Mutating a minibinder against a RimJ/RimL family N-acetyltransferase

The target was a Sphingomicrobium RimJ/RimL family N-acetyltransferase, or possibly one domain of it: MGAHPAPVLTTERLILRGFVAEDFVAKQAIMEKPEVHRYLGSPMTRSEHWRRVVSAVGQWIVRGYGGWMVVRQSDDRLIGDLGLFDAQRGIGFDGEPEMGWIFDPEAQGRGYAREACEAVLDWADRELCRDIWAIIEPANRPSFALAEKLGFAVVDRAELNGEPIDILKRVPRP

The starting binder had 73 residues: MSSDSDSDSDEFREMREFFSEEMLELIYEYIEKHGPDGVEEVLIAFHGLMEFFQQGLISAEEFAAYLKAYLSR

This is the structural model for those sequences.
Amino acid sequence: MGAHPAPVLTTERLILRGFVAEDFVAKQAIMEKPEVHRYLGSPMTRSEHWRRVVSAVGQWIVRGYGGWMVVRQSDDRLIGDLGLFDAQRGIGFDGEPEMGWIFDPEAQGRGYAREACEAVLDWADRELCRDIWAIIEPANRPSFALAEKLGFAVVDRAELNGEPIDILKRVPRP
Amino acid sequence: MSSDSDSDSDEFREMREFFSEEMLELIYEYIEKHGPDGVEEVLIAFHGLMEFFQQGLISAEEFAAYLKAYLSR
Repeated sequence: MGAHPAPVLTTERLILRGFVAEDFVAKQAIMEKPEVHRYLGSPMTRSEHWRRVVSAVGQWIVRGYGGWMVVRQSDDRLIGDLGLFDAQRGIGFDGEPEMGWIFDPEAQGRGYAREACEAVLDWADRELCRDIWAIIEPANRPSFALAEKLGFAVVDRAELNGEPIDILKRVPRP
Repeated sequence: MSSDSDSDSDEFREMREFFSEEMLELIYEYIEKHGPDGVEEVLIAFHGLMEFFQQGLISAEEFAAYLKAYLSR
């Protein structure tokens, strides 16, 4: 049965936990920052953000993987979110977990994204033991640099909504 | 009788029209067990499952089974 809440993961500086409704205001504030939404085209409406959040909860119930909120332990502040999802993009890995991450620009450059992603991938290797996929726009060098450090490698190229993307895959560690 | 704060009528109207009486009982039991946050937890789970159902990734029968399992935790 795939219905369960997000497991809590604890790192040196972070707590990764499931979404609660009180997170939405802070999450929306991060998503509205120009540095965050410029790579997503036009800004999302409040209802579009809510739909993404509830879909991540649905991922946990249906697939047994989903999204985590990333909380910094030093000040209990939400600094981002990341997770695994089945995006059904139609580009060769439908039904497989795809990883994505979004972090508050004010928290970037401090190794938080890598720390959080490593915790999620360690969990995934233990609990799912499946290849993990990612898509990254070719121009997004910071995301490529992180993905490479996490063990992702480019395995294909495609178009999504008429734009080129690279498809990356990470093999689970034993 | 209550005149002003019937949370049934306001918070779960769409769900009430969607679900059987058996499922509604399970929902209300979950809310009583989990306190004030239980309402939002159920609404979030419902909408998350609805996303999968509307995409054709789960059937109506699977939707009900997933929700019932969630409510039993």

The site centred on a target helix carrying W50, V54, V57, G58, I61 and V62, a largely hydrophobic surface bordered by polar R51, S55, Q59 and R63. The binder laid its third helix along it, using I44, H47, L49, E51 and F52, while Y66 and Y70 reached in from its fourth helix. Nothing was measured in the lab, and both the structures and the verdict on each mutant came from computation.

The first mutant changed S to E at position 2, H to Q at 47, F to V at 63 and Y to F at 70. Of these, only H47 and Y70 had made steady contact, with target V54 and I61 respectively. It ranked higher and became the working design. Q47 stayed against V54 and added a hydrogen bond to target W50, while F70 held I61 without the hydroxyl. The new bond was a plausible cause, though it was not tested alone.

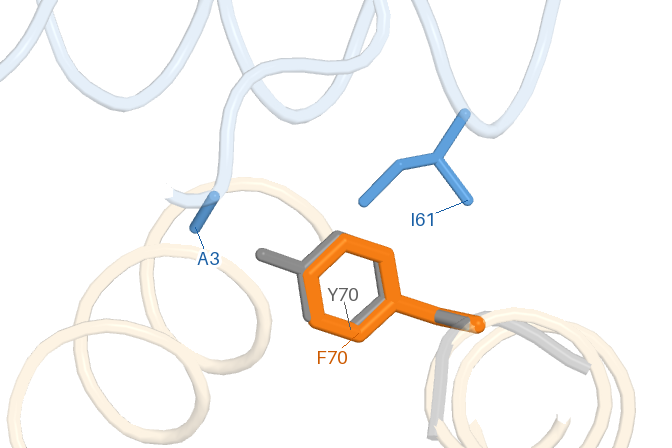
Y to F at position 70 beside target A3 and I61, with the old side chain gray, the new one orange and target residues blue. These views use one predicted model apiece and draw its polar contacts as dashes; the discussion ignores those that don't recur across predictions.

Next came E to K at position 41, E to Q at 51, F to Y at 52 and Q to G at 55, all in helix 3. E51 had touched target S55, and F52 had covered G58, Q59, V62 and R63. The calculation disfavored this mutant, and it was dropped. Y52 hydrogen-bonded to target D86 but left G58, perhaps a poor trade, and glycine may have loosened the helix.

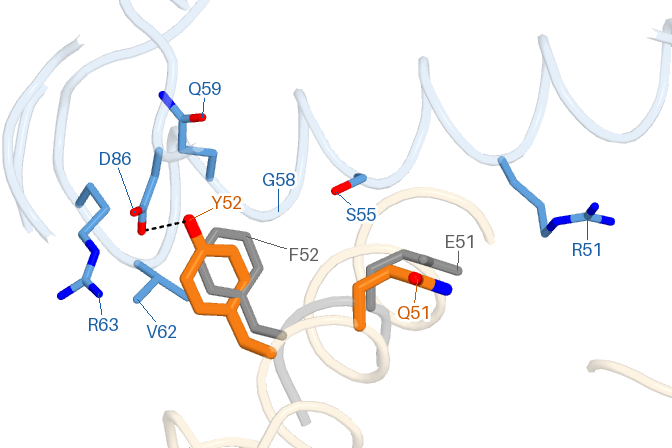
F to Y at position 52 and E to Q at 51, with target S55, G58, V62 and D86.

Another mutant combined S to L at position 3, E to D at 40 and L to Q at 57. E40 had rested on target A21 near the acidic E22, and the loop residue L57 on target Q88. This was a better predicted binder and was carried forward. Q57 hydrogen-bonded to target R63, probably suiting that polar edge, whereas D40 kept the same neighbours and L3 found none.

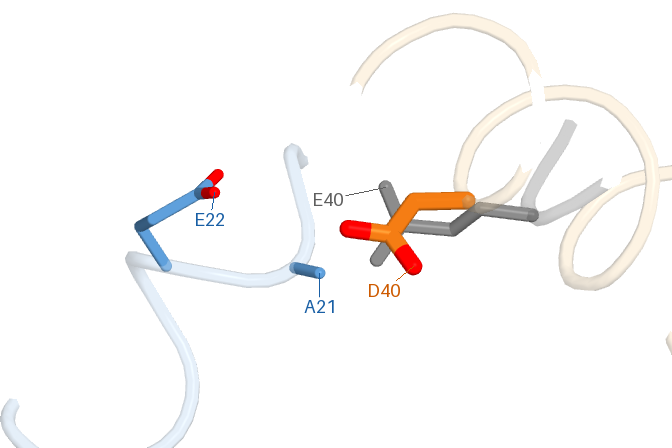
E to D at position 40, with target A21 and E22.

D to Y at position 40, L to K at 49, E to D at 51 and Y to F at 66 followed. On the target, D40 had touched A21, L49 I61, and Y66 both I61 and V62, while E51 had formed a salt bridge with R51. The mutant ranked far lower and was discarded. It could not be placed reliably, so the cause was uncertain, although a charged lysine facing I61 was a reasonable suspect.

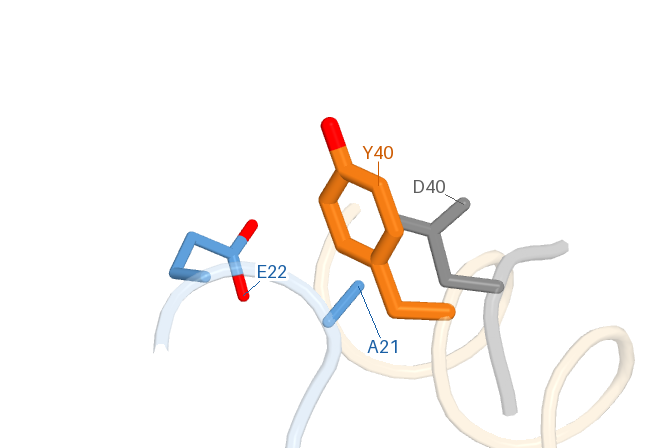
D to Y at position 40, overlaid on the working design's pose beside target A21 and E22.

The next mutations were E to L at position 14, D to E at 37, D to E at 40 and Q to H at 47. Both aspartates had sat near target E22, and Q47 had engaged W50 and V54. The calculation strongly disfavored the set, which was not kept. H47 lost the hydrogen bond and only grazed V54, again suggesting that glutamine suited this spot.

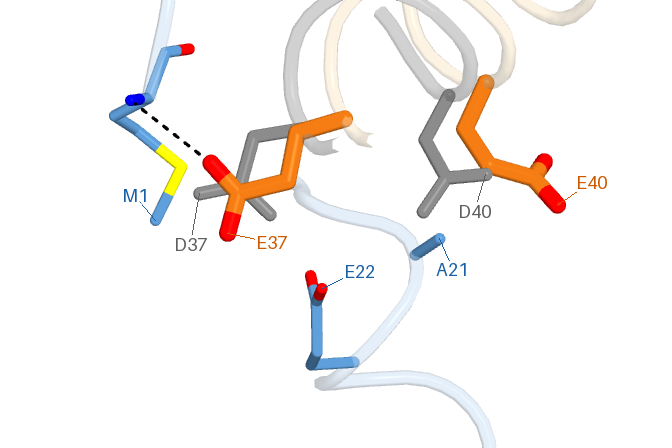
D to E at positions 37 and 40, with target M1, A21 and E22.

G to F at position 48 was then tried with F to W at 52 and I to K at 58. G48 had skimmed target V54, S55 and G58, F52 had covered G58, Q59 and V62, and binder I58 had leaned on V62. The result was a far poorer predicted binder and was set aside. No dependable pose emerged, possibly because the larger rings had no room where the helices ran close.

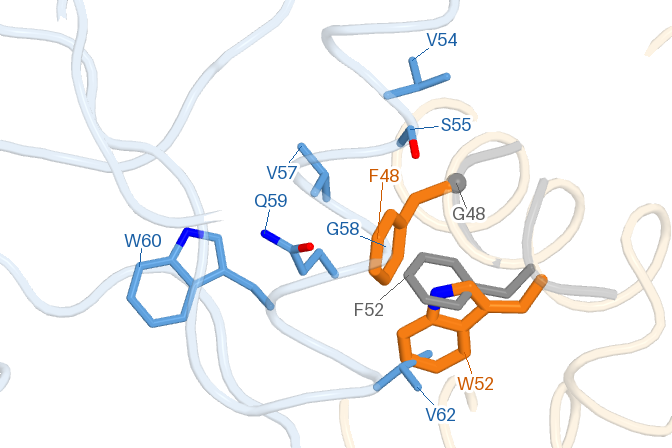
G to F at position 48 and F to W at 52, overlaid on the working design's pose near target V54, G58 and V62.

Then came H to Y at position 34, E to V at 41 and F to L at 52. Only F52 had held steady contacts, around target G58. This mutant ranked higher and became the working design. L52 covered the same patch, while Y34 in helix 2 met target G2 and A3, and V41 met A3 and H4. Binder Y30 and R73 also gained contacts on this N-terminal tail, so a broader interface seemed the likeliest explanation.

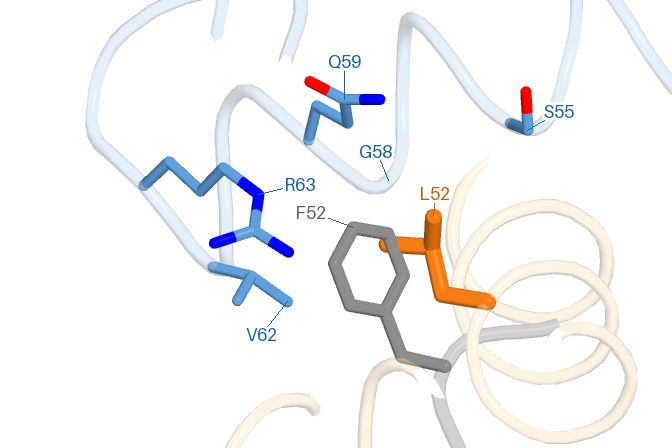
F to L at position 52, with target G58, Q59 and V62.

The following mutant carried D to E at position 37, V to M at 41, Y to N at 66 and L to F at 67. V41 had touched the target's tail, D37 had brushed it, and Y66 had lain on target I61 and V62. It ranked about level, so the working design stayed. M41 preserved the tail contacts, and N66 kept only V62, suggesting that the ring at 66 was dispensable in this combination.

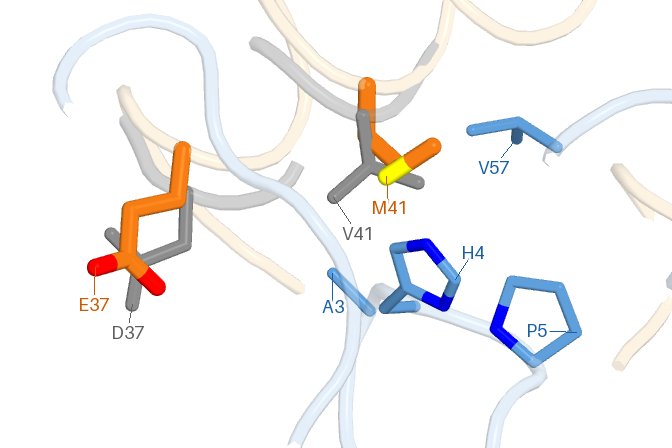
V to M at position 41 and D to E at 37, with target A3, H4 and P5.

Y to I at positions 30 and 34 was paired with Y to F at 66. Y30 had hydrogen-bonded to the backbone of target A3, Y34 had touched G2 and A3, and Y66 had touched I61 and V62. This was expected to be a much weaker binder and was dropped. F66 retained its partners, but I30 lost contact and I34 reached only A3, which pointed to a looser hold on the tail.

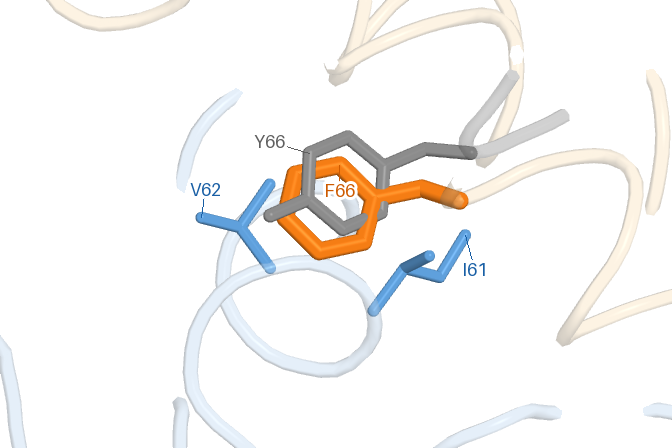
Y to F at position 66, with target I61 and V62.

Next were E to Q at position 51, Y to P at 66 and F to L at 70. On the target, E51 had met R51 and S55, Y66 I61 and V62, and F70 P5 and I61. The mutant ranked far lower and was not adopted. Q51 lost S55 and P66 lost V62, while L70 kept both partners. Proline may also have distorted helix 4.

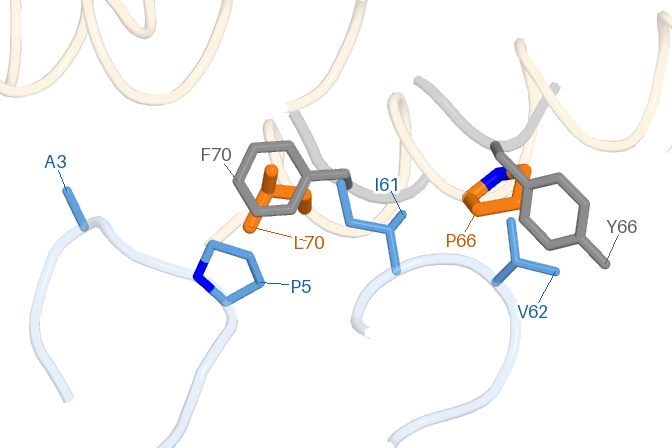
Y to P at position 66 and F to L at 70, with target P5, I61 and V62.

Another set changed I to Q at position 58, Y to W at 66 and R to K at 73. Binder I58 and Y66 had shared target V62, and R73 had touched M1 and hydrogen-bonded to the backbone of G2 and A3. It was heavily disfavored by the calculation and discarded. Q58 and W66 kept their contacts, but K73 made no lasting ones, perhaps because lysine could not bridge backbone groups as arginine's broad guanidinium did.

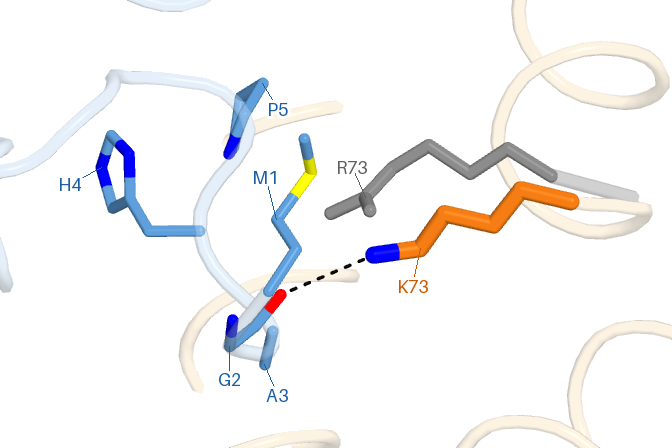
R to K at position 73, with target M1 through P5.

V to A at position 41, Q to Y at 55 and R to G at 73 came next. V41 and R73 had held the target's tail, while binder Q55 had only grazed target S55. This was a poorer predicted binder and was left behind. None of the new residues made steady contact, and both helix 2 tyrosines lost their packing against target A3, consistent with the shortened side chains releasing the tail.

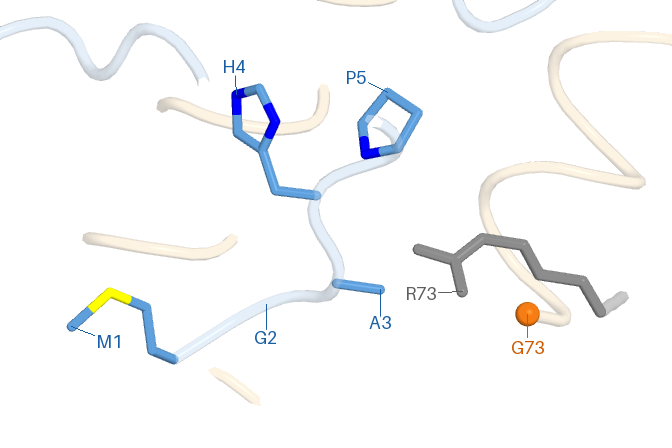
R to G at position 73, with target M1 through P5.

A further mutant had I to F at position 44, A to Y at 45 and Y to L at 66. I44 had nestled among target F19, V20, A21, V54 and V57, A45 had brushed V57 and I61, and Y66 had covered I61 and V62. It ranked far lower and was rejected. With no trustworthy pose to inspect, crowding by the adjacent new rings was only a guess.

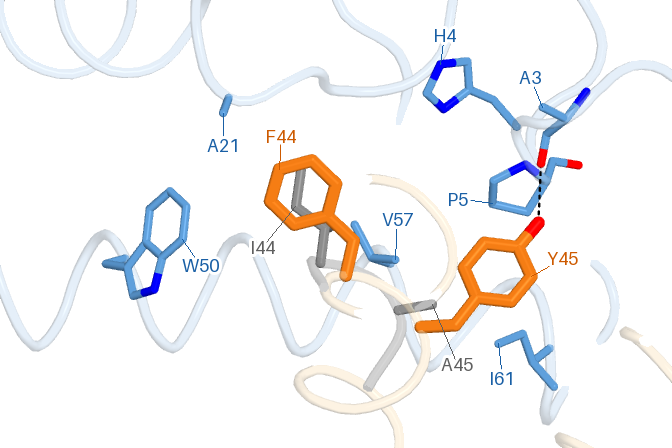
I to F at position 44 and A to Y at 45, with target A21, W50, V57 and I61.

V to T at position 41 was combined with Q to N at 47 and E to D at 51. V41 had met target A3 and H4, Q47 W50 and V54, and E51 R51 and S55. The mutant was expected to bind much more weakly and was dropped. T41 lost the tail, N47 lost the W50 bond, and D51 hydrogen-bonded to S55 but left R51. Added polarity at 41 and shorter reach at 47 and 51 could each have contributed.

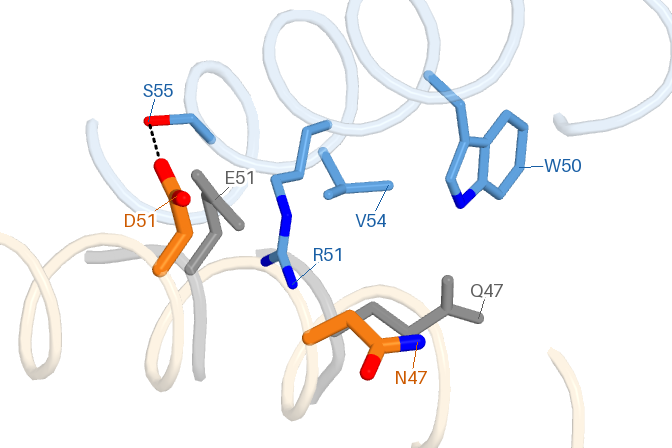
Q to N at position 47 and E to D at 51, with target W50, R51, V54 and S55.

L to Y at position 49, E to R at 51 and F to R at 70 were also tried. L49 and F70 had shared target I61, and E51 had lain against target R51 and S55. The calculation strongly disfavored this mutant, and it was not kept. The binder took a different pose, with Y49 on target V155 and K169 and the new arginines paired with E148 and D156. Positive charges facing target R51 and I61 had probably made the original site inhospitable.

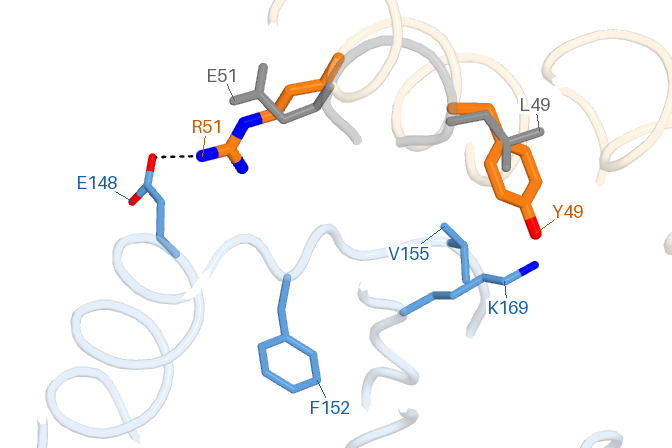
L to Y at position 49 and E to R at 51 near target E148, V155 and K169, with the old binder overlaid on the mutant's pose.

The best design ranked far above the start and carried the new residues E2, L3, Y34, D40, V41, Q47, L52, Q57, V63 and F70: MELDSDSDSDEFREMREFFSEEMLELIYEYIEKYGPDGVDVVLIAFQGLMELFQQGQISAEEVAAYLKAFLSR

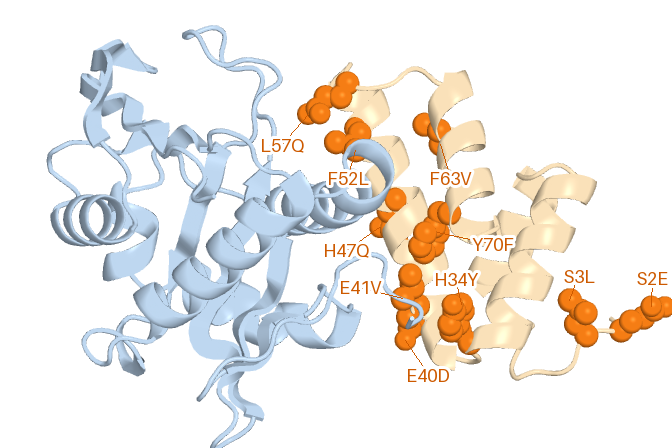
The whole final complex, with the target pale blue, the binder pale orange and side chains that differ from the start as orange spheres.

Because mutations always came in groups, preferences at single positions remained inferences. The predictions favored a hydrophobic binder face of I44, L49, L52, I58 and F70 along the target helix, with small residues at 45 and 48. At the edges they favored long polar side chains: Q47 for target W50, E51 for target R51 and S55, and Q57 for target R63. They also favored holding the target's N-terminal tail with Y30, Y34, R73 and a nonpolar valine or methionine at 41. Binder Y66 covered target I61 and V62, though asparagine was tolerated there in one combination. The changes to avoid, by the same predictions, were added bulk where the helices met, positive charge facing target I61 or R51, proline in helix 4, and shortening the side chains that reached W50 or the tail.